# Designing an antibody Fv against an XRE family transcriptional regulator

The target is an XRE family transcriptional regulator from Eubacteriales, possibly a single domain of it.

Target sequence: MIELGEKLKALRTENHLRQDQVARLVNVEKSSISMYETGMRQPSYTTLVRLADVFNVTTDYLLGRKNSSPLDLSGLTAAEAEMINQLVASMTDKNRKLEELKR

Starting Fv, numbered sequentially along each chain: VH: QVQLVQSGAEVKKPGSSVKVSCKASGGSVAINMVSWVRQAPGQGLEWMGGIVRLFGTINYAQKFQGRVTITADESTSTAYMELSSLRSEDTAVYYCARLMFVFPSETDGVRTTIVIWGQGTTVTVSS VL: QSALTQPASVSASPGQSITISCTGTSSDVGLLAAVSWYQQHPGKAPKLLIFDVDKRESGVSHRFSGSKSGNTASLTISGLQAEDEADYYCASSINVGIMVFGTGTKVTVL

Predicted complex (target, then binder):
Amino acid sequence: MIELGEKLKALRTENHLRQDQVARLVNVEKSSISMYETGMRQPSYTTLVRLADVFNVTTDYLLGRKNSSPLDLSGLTAAEAEMINQLVASMTDKNRKLEELKR
Amino acid sequence: QVQLVQSGAEVKKPGSSVKVSCKASGGSVAINMVSWVRQAPGQGLEWMGGIVRLFGTINYAQKFQGRVTITADESTSTAYMELSSLRSEDTAVYYCARLMFVFPSETDGVRTTIVIWGQGTTVTVSS
Amino acid sequence: QSALTQPASVSASPGQSITISCTGTSSDVGLLAAVSWYQQHPGKAPKLLIFDVDKRESGVSHRFSGSKSGNTASLTISGLQAEDEADYYCASSINVGIMVFGTGTKVTVL
């Protein structure tokens, strides 16, 4: 996502870090950080969690999930939209099960 | 704008425990890199311990080892510091503080620096 | 042992420059890694001024500068103003998430 890449660059600059320093913290190549920031590549789930830890922000913030607007699926193919729906359902089901265990 | 909001002042008896909370506000902020620092009346700043989740570490100053417990609740963006077996000399203002990573040129490895401080929580220990 | 030593107080007239030293012990050569400086006005939380020896935090006046030579870091305040009257602390990051503070310096503007 281009929006993720823009957030990562802004956060890196605000934290006074170079791309190679972020890469070292999250255990990837420097070129990977450059690709994430330009939107040419998306980080793996594991790398995304580590990026959130580096910048002391939530993964929801990086993904834009808690901000105002509904998820815009208009640019996706039908197969891509179905994959997103399945991911949301899986995460929602996991959260519901965790809440049931809190008694 | 990131803010750290701490729980209110506490008055405690010797031998009891206190648990101070520190909530990150501003919508986007996690509480996965934090230090706790205290300041007795008229005294200087004293580091107590901290968490750096990226490295899986929780560290305590030796002076407080065994009496202090630092935890964080990611779901509520809240860190906690609990100090047990309180004594009158534990009377102080207790601060939580947000950390950032620093790569100093003169040493190998990464370090951390406090960038934002909470407003402080006064804990008074008296009989 | 208290890890970092600062002078207890420093005073000067408005417009003058002052320097606050922050010294580690000889056995703690690495103790002065990632030196930071904090300003604390009475009744207030500390505020970051300088990190990583000489880097100024956003919004901090250019009158504040940091340096390091050997086992001593220094904070310099040029063009001293009344609002600079406060306590000043250095700190060093011994390791990730581990730090030590200096003894503190009270700055008085005459």

All structures and binding effects described here are computed predictions, and nothing has been measured.

## 1. What does VH S28R + N32F do?

VH S28 rests against target Y61 and shares a backbone hydrogen bond with T58. VH N32 hydrogen-bonds to target D53 and N56.

Predicted affinity is about unchanged, so the starting design remains the parent. VH R28 adds a salt bridge to target E14, but F32 loses the hydrogen bonds and only grazes N56. Gain and loss may cancel.

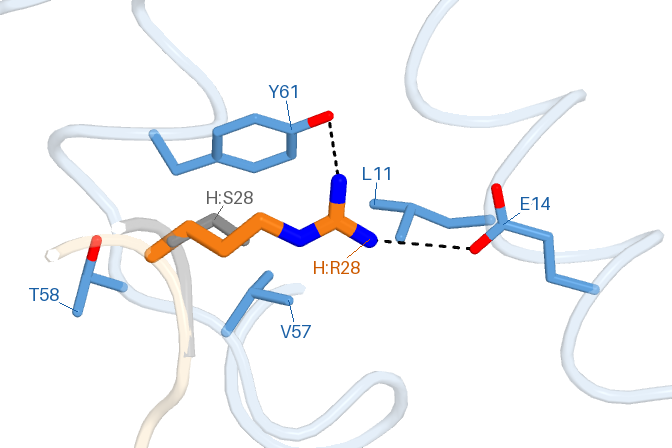
VH S28R near target E14, T58 and Y61, with the old side chain gray, the new one orange and target residues blue. The close-ups each come from a single predicted structure, whose polar contacts are dashed; the text follows the consensus of the predictions, so the two can differ.

## 2. How does VH L54A + F103Y fare?

VH L54 lies against target L25, R50 and D53, while VH F103 covers target L17, Q21, R24 and L25.

The variant is a poorer predicted binder. VH Y103 keeps its neighbours and adds a hydrogen bond to the target Q21 backbone, but A54 reaches only D53. Lost nonpolar contact is a plausible cost, though either mutation could be responsible.

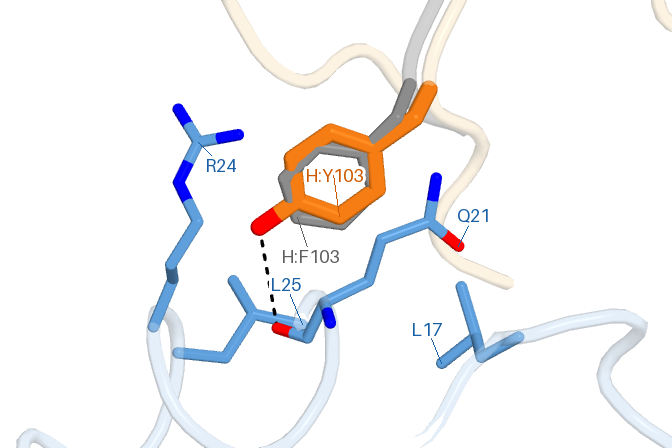
VH F103Y with target L17, Q21, R24 and L25.

## 3. What happens with VH M33N + G56D?

VH M33 touches target N56 and hydrogen-bonds to it through the main chain. VH G56 has no lasting target contact.

The modelled interface improves greatly, and this variant becomes the parent. VH N33 keeps the main-chain bond and adds side-chain hydrogen bonds to target N56 and the D53 backbone. Nearby, VH L99 gains a backbone bond to target N56, and VL E57 bonds to target H16.

An amide seems to suit this polar patch better than methionine does. VH D56 still makes no steady contact, but an indirect contribution cannot be excluded.

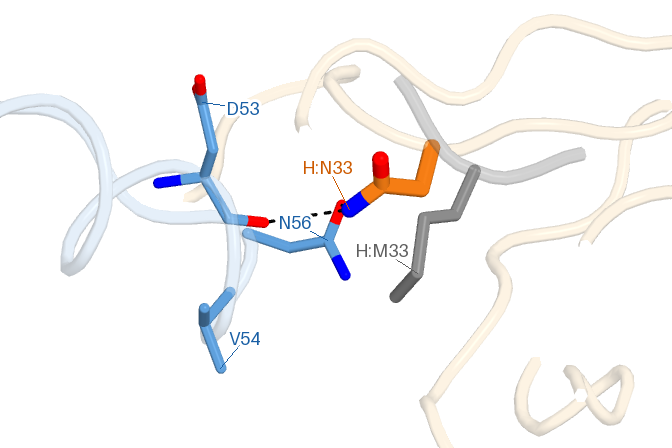
VH M33N with target D53, V54 and N56.

## 4. What is the effect of VH F101L?

VH F101, in CDR-H3, sits against the hydrophobic pair of target L25 and V54.

Predicted affinity falls sharply. Leucine touches the same pair, yet VH N33 loses its side-chain bond to target N56, and VH M100 and VL E57 both let go of target H16. The ring may help seat the surrounding interface in a way leucine cannot.

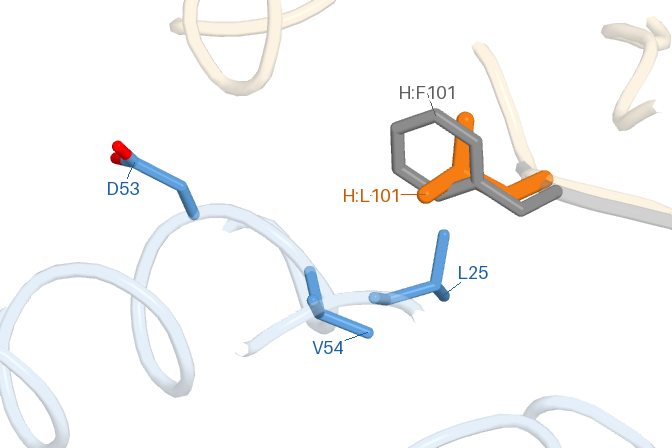
VH F101L with target L25, D53 and V54.

## 5. How does the Fv respond to VH R98V + F101D?

VH R98 leans on target N56 and hydrogen-bonds to the backbone of target F55. VH F101 contacts target L25 and V54.

This is a far poorer predicted binder, with no reliable placement on the target. New contacts cannot be read, but losing a hydrogen bond donor and putting a charge against hydrophobic residues could both hurt.

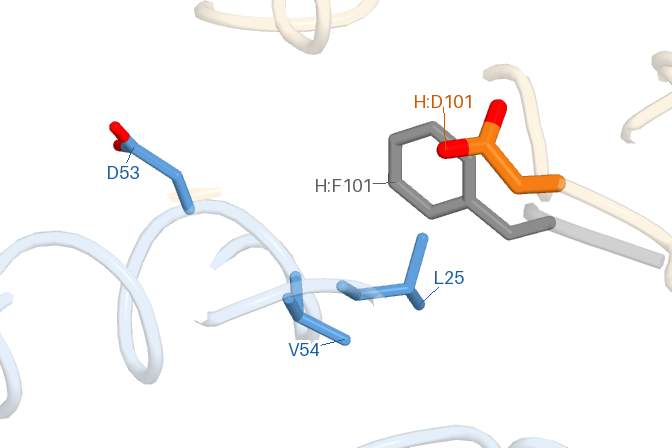
VH F101D, laid onto the parent's pose, with target L25, D53 and V54.

## 6. What does VH F103Y do on its own?

The parent's VH F103 spans target L17, Q21, R24 and L25.

The modelled interface deteriorates. Tyrosine keeps target Q21, R24 and L25 but loses L17, while VH V110 picks up contact with L25. The added hydroxyl may be awkward to accommodate on this partly nonpolar helix face.

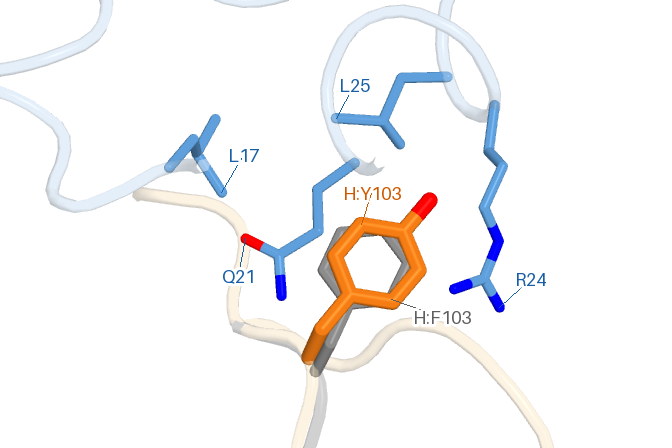
VH F103Y beside target L17, Q21, R24 and L25.

## 7. Where does VH V29P + L54M lead?

VH V29 brushes target N56, V57 and T58. VH L54 now nestles among target L25, R50, D53 and V54.

Predicted affinity falls. VH M54 trades target D53 for V26, P29 stays peripheral, and VH S28 loses its backbone bond to target T58. Proline may constrain CDR-H1 unfavorably, although methionine could share the blame.

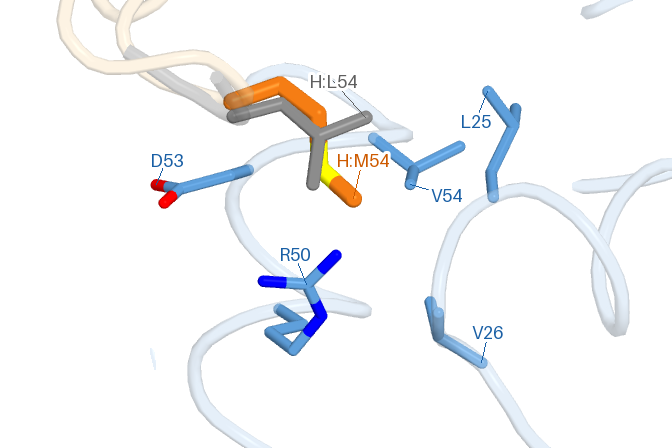
VH L54M with target L25, V26, R50, D53 and V54.

## 8. What comes of VH F101S + F103Q?

Together, these VH rings cover target L17, Q21, R24, L25 and V54.

The variant is a much poorer predicted binder, and its position on the target is uncertain. Serine and glutamine probably offer too little nonpolar surface for the patch around target L25.

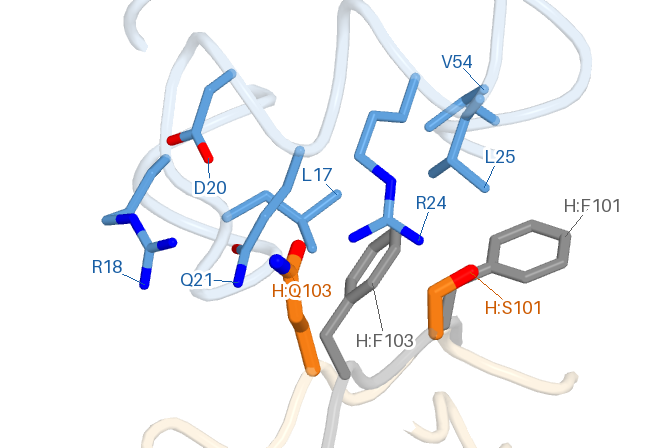
VH F101S + F103Q, laid onto the parent's pose, with target L17, Q21, R24, L25 and V54.

## 9. How does VH L54M + F103T compare?

VH L54 and F103 both contact target L25, with L54 extending to R50, D53 and V54, and F103 to L17, Q21 and R24.

Predicted affinity drops steeply, and no trustworthy binding arrangement emerges. VH M54 still allowed a defined complex in variant 7, so suspicion falls on the small, polar threonine, though it is not tested alone.

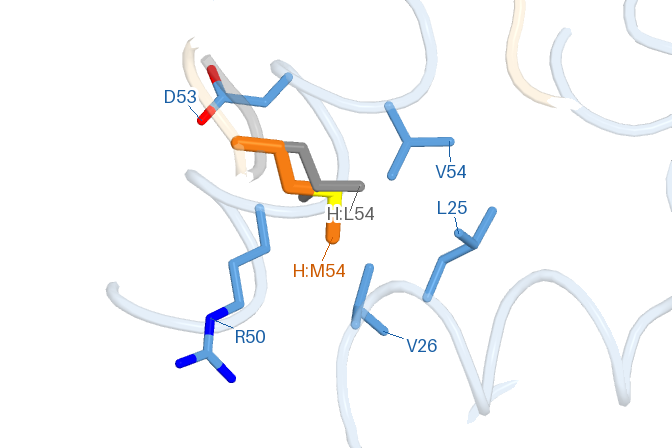
VH L54M near target L25, V26, R50, D53 and V54.

## 10. What does VH F101W change?

Here a larger ring replaces VH F101, which meets target L25 and V54.

The result is a poorer predicted binder. Tryptophan keeps both contacts, reaches target L17 and hydrogen-bonds to the V54 backbone, but VH M100 loses target H16. It costs less than leucine did, suggesting that the site favors an aromatic ring of phenylalanine's size.

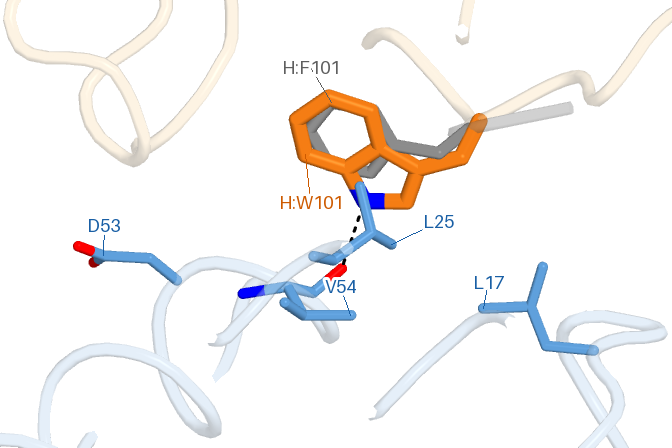
VH F101W with target L17, L25, D53 and V54.

## 11. How does VH A30G play out?

VH A30 touches target V57 and shares a backbone hydrogen bond with N56.

Predicted affinity rises, making this the new parent. Glycine gives up target V57 but keeps the backbone bond. VH N32 gains a hydrogen bond to the target V57 backbone, and VH V110 meets target L25. Removing the methyl group may let CDR-H1 settle more comfortably along the target loop.

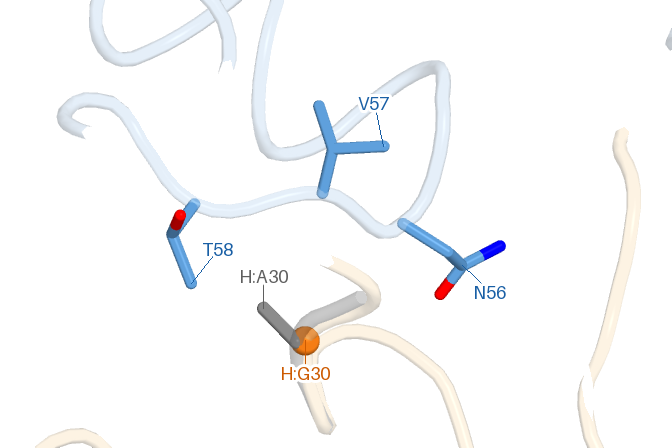
VH A30G with target N56, V57 and T58.

## 12. What follows from VH L99K + F103Y?

VH L99 hydrogen-bonds to target N56 through its backbone, and VH F103 lies across target L17, Q21, R24 and L25.

The modelled interface deteriorates. VH K99 retains the backbone bond, while Y103 keeps all its neighbours and bonds to the target Q21 backbone. The contacts do not explain the decline, but every variant carrying this tyrosine has trailed its parent.

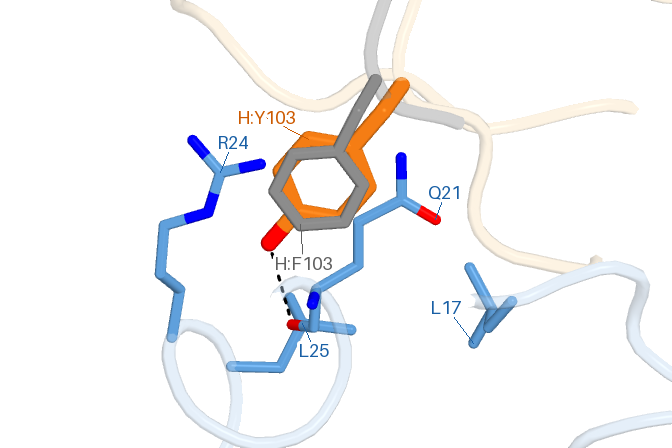
VH F103Y among target L17, Q21, R24 and L25.

## 13. What about VH F103Q + V110M?

VH V110 touches target L25, which VH F103 also contacts along with L17, Q21 and R24.

Predicted affinity falls a long way. VH M110 holds on to target L25, but Q103 merely skims Q21 and R24, and VL E57 loses its bond to target H16. Losing the ring's coverage of the leucines is the likeliest cause.

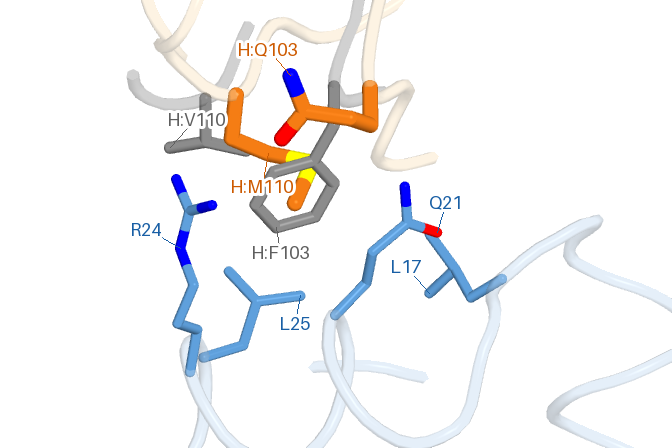
VH F103Q + V110M with target L17, Q21, R24 and L25.

## 14. How does VH V29T + M100R turn out?

VH V29 has only glancing contact with target N56, V57 and T58. VH M100 rests on target H16.

The variant is a better predicted binder and takes over as parent. VH T29 forms a backbone hydrogen bond with target T58, and R100 lies against target N15, although VL E57 no longer bonds to H16. Better backbone pairing could help, as could a long polar side chain beside N15; the two effects cannot be separated.

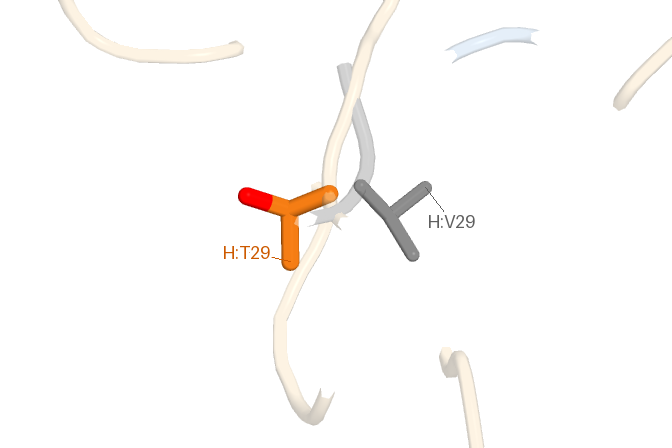
VH V29T, with the old binder laid onto the new pose and no target residue near enough to draw.

## 15. What does VH D108E + G109W bring?

The VH D108 backbone hydrogen-bonds to target R24, which VH G109 touches only lightly.

The modelled interface deteriorates badly. VH E108 keeps the bond, and W109 finds no stable partner. So small a contact change hardly explains the result; CDR-H3 may need glycine's flexibility to hold its shape.

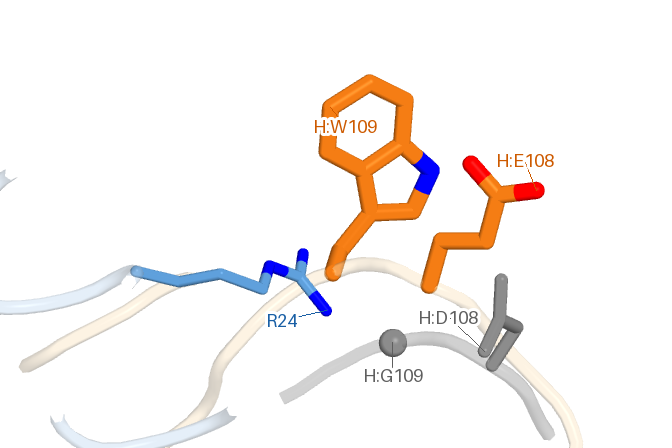
VH D108E + G109W with target R24.

## 16. What results from VH N33G + L99A?

The VH N33 side chain bonds to target N56 and the D53 backbone. Both VH N33 and L99 also bond to N56 through their main chains.

Predicted affinity falls. The main-chain bonds survive, but those of the amide vanish, and VH N32 loses its bond to the target V57 backbone. This fits a real role for asparagine, though trimming the leucine may also matter.

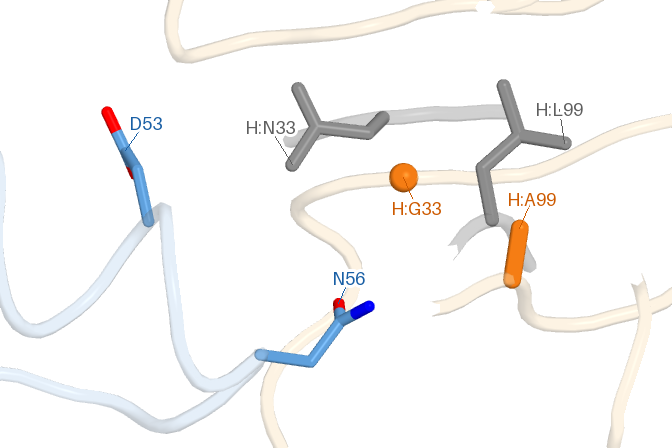
VH N33G + L99A with target D53 and N56.

## 17. What is the outcome of VH F55Y?

VH F55, in CDR-H2, only just reaches target L25.

Predicted affinity holds about level, and the parent stays. Tyrosine's contact is equally faint, so the hydroxyl probably has little to gain or disturb at this edge.

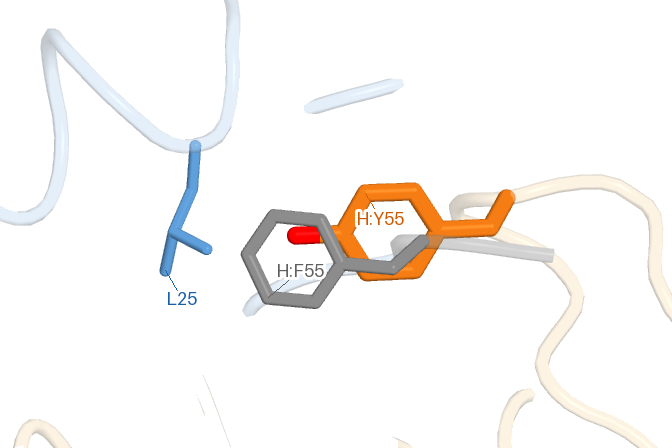
VH F55Y with target L25.

## 18. How does VH S28I + F103T perform?

VH S28 sits against target Y61, and VH F103 against target L17, Q21, R24 and L25.

This variant is a far poorer predicted binder. VH I28 keeps target Y61 and forms a backbone bond with T58, while VH R98 bonds to the target F55 backbone. VH T103 hydrogen-bonds to target Q21 but abandons L17, R24 and L25. The new bonds apparently cannot replace the ring's broad contact.

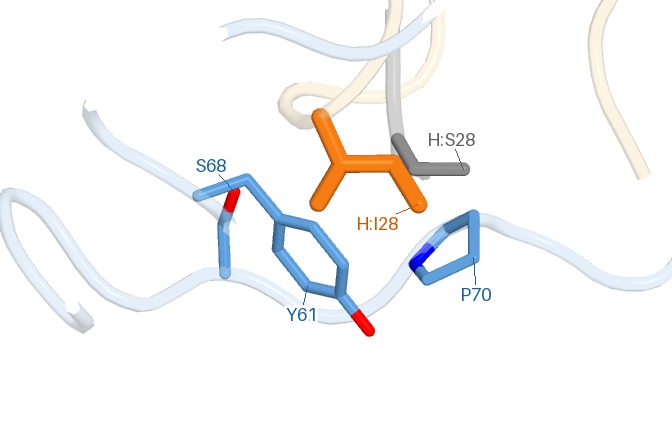
VH S28I, with the old binder laid onto the new pose, near target Y61, S68 and P70.

## What does this target want from a binder?

The best design is variant 14, a far better predicted binder than the start. It carries VH V29T + A30G + M33N + G56D + M100R, with VL unchanged.

Final sequence: VH: QVQLVQSGAEVKKPGSSVKVSCKASGGSTGINNVSWVRQAPGQGLEWMGGIVRLFDTINYAQKFQGRVTITADESTSTAYMELSSLRSEDTAVYYCARLRFVFPSETDGVRTTIVIWGQGTTVTVSS VL: QSALTQPASVSASPGQSITISCTGTSSDVGLLAAVSWYQQHPGKAPKLLIFDVDKRESGVSHRFSGSKSGNTASLTISGLQAEDEADYYCASSINVGIMVFGTGTKVTVL

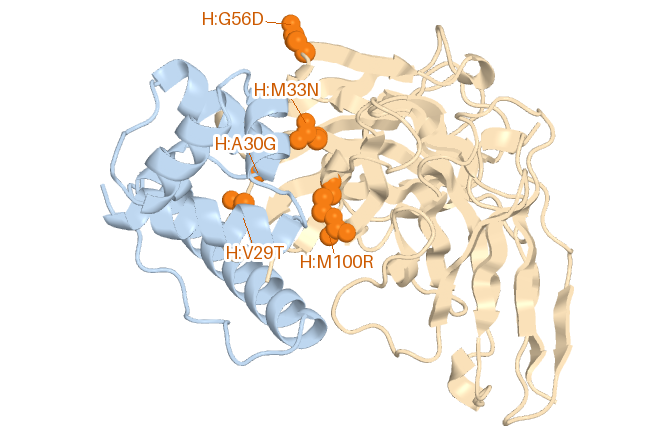
The final complex, with the target pale blue, the binder pale orange and side chains that differ from the start as orange spheres.

Around target L17, L25 and V54, the predictions favor hydrophobic coverage: phenylalanine at VH 101 and 103, with leucine at VH 54. Every variant that alters one of these loses ground, although only F101L, F101W and F103Y are tested alone.

From target D53 to T58, they favor a close hydrogen-bonding partner. Glycine at VH 30 and asparagines at VH 32 and 33 suit this stretch, supported by the backbones of VH T29 and L99, by VH R98 at target N56, and by a salt bridge from VH R53 to target D53. Arginine at VH 100 fits beside target N15, though its benefit is entangled with that of T29. The rim looks more forgiving, with VH 55 accepting tyrosine.

The predictions argue against small or polar replacements for the CDR-H3 phenylalanines, and against enlarging those rings for an extra hydrogen bond. Proline at VH 29 and bulk at VH 109 also look risky, though each appears only alongside another mutation.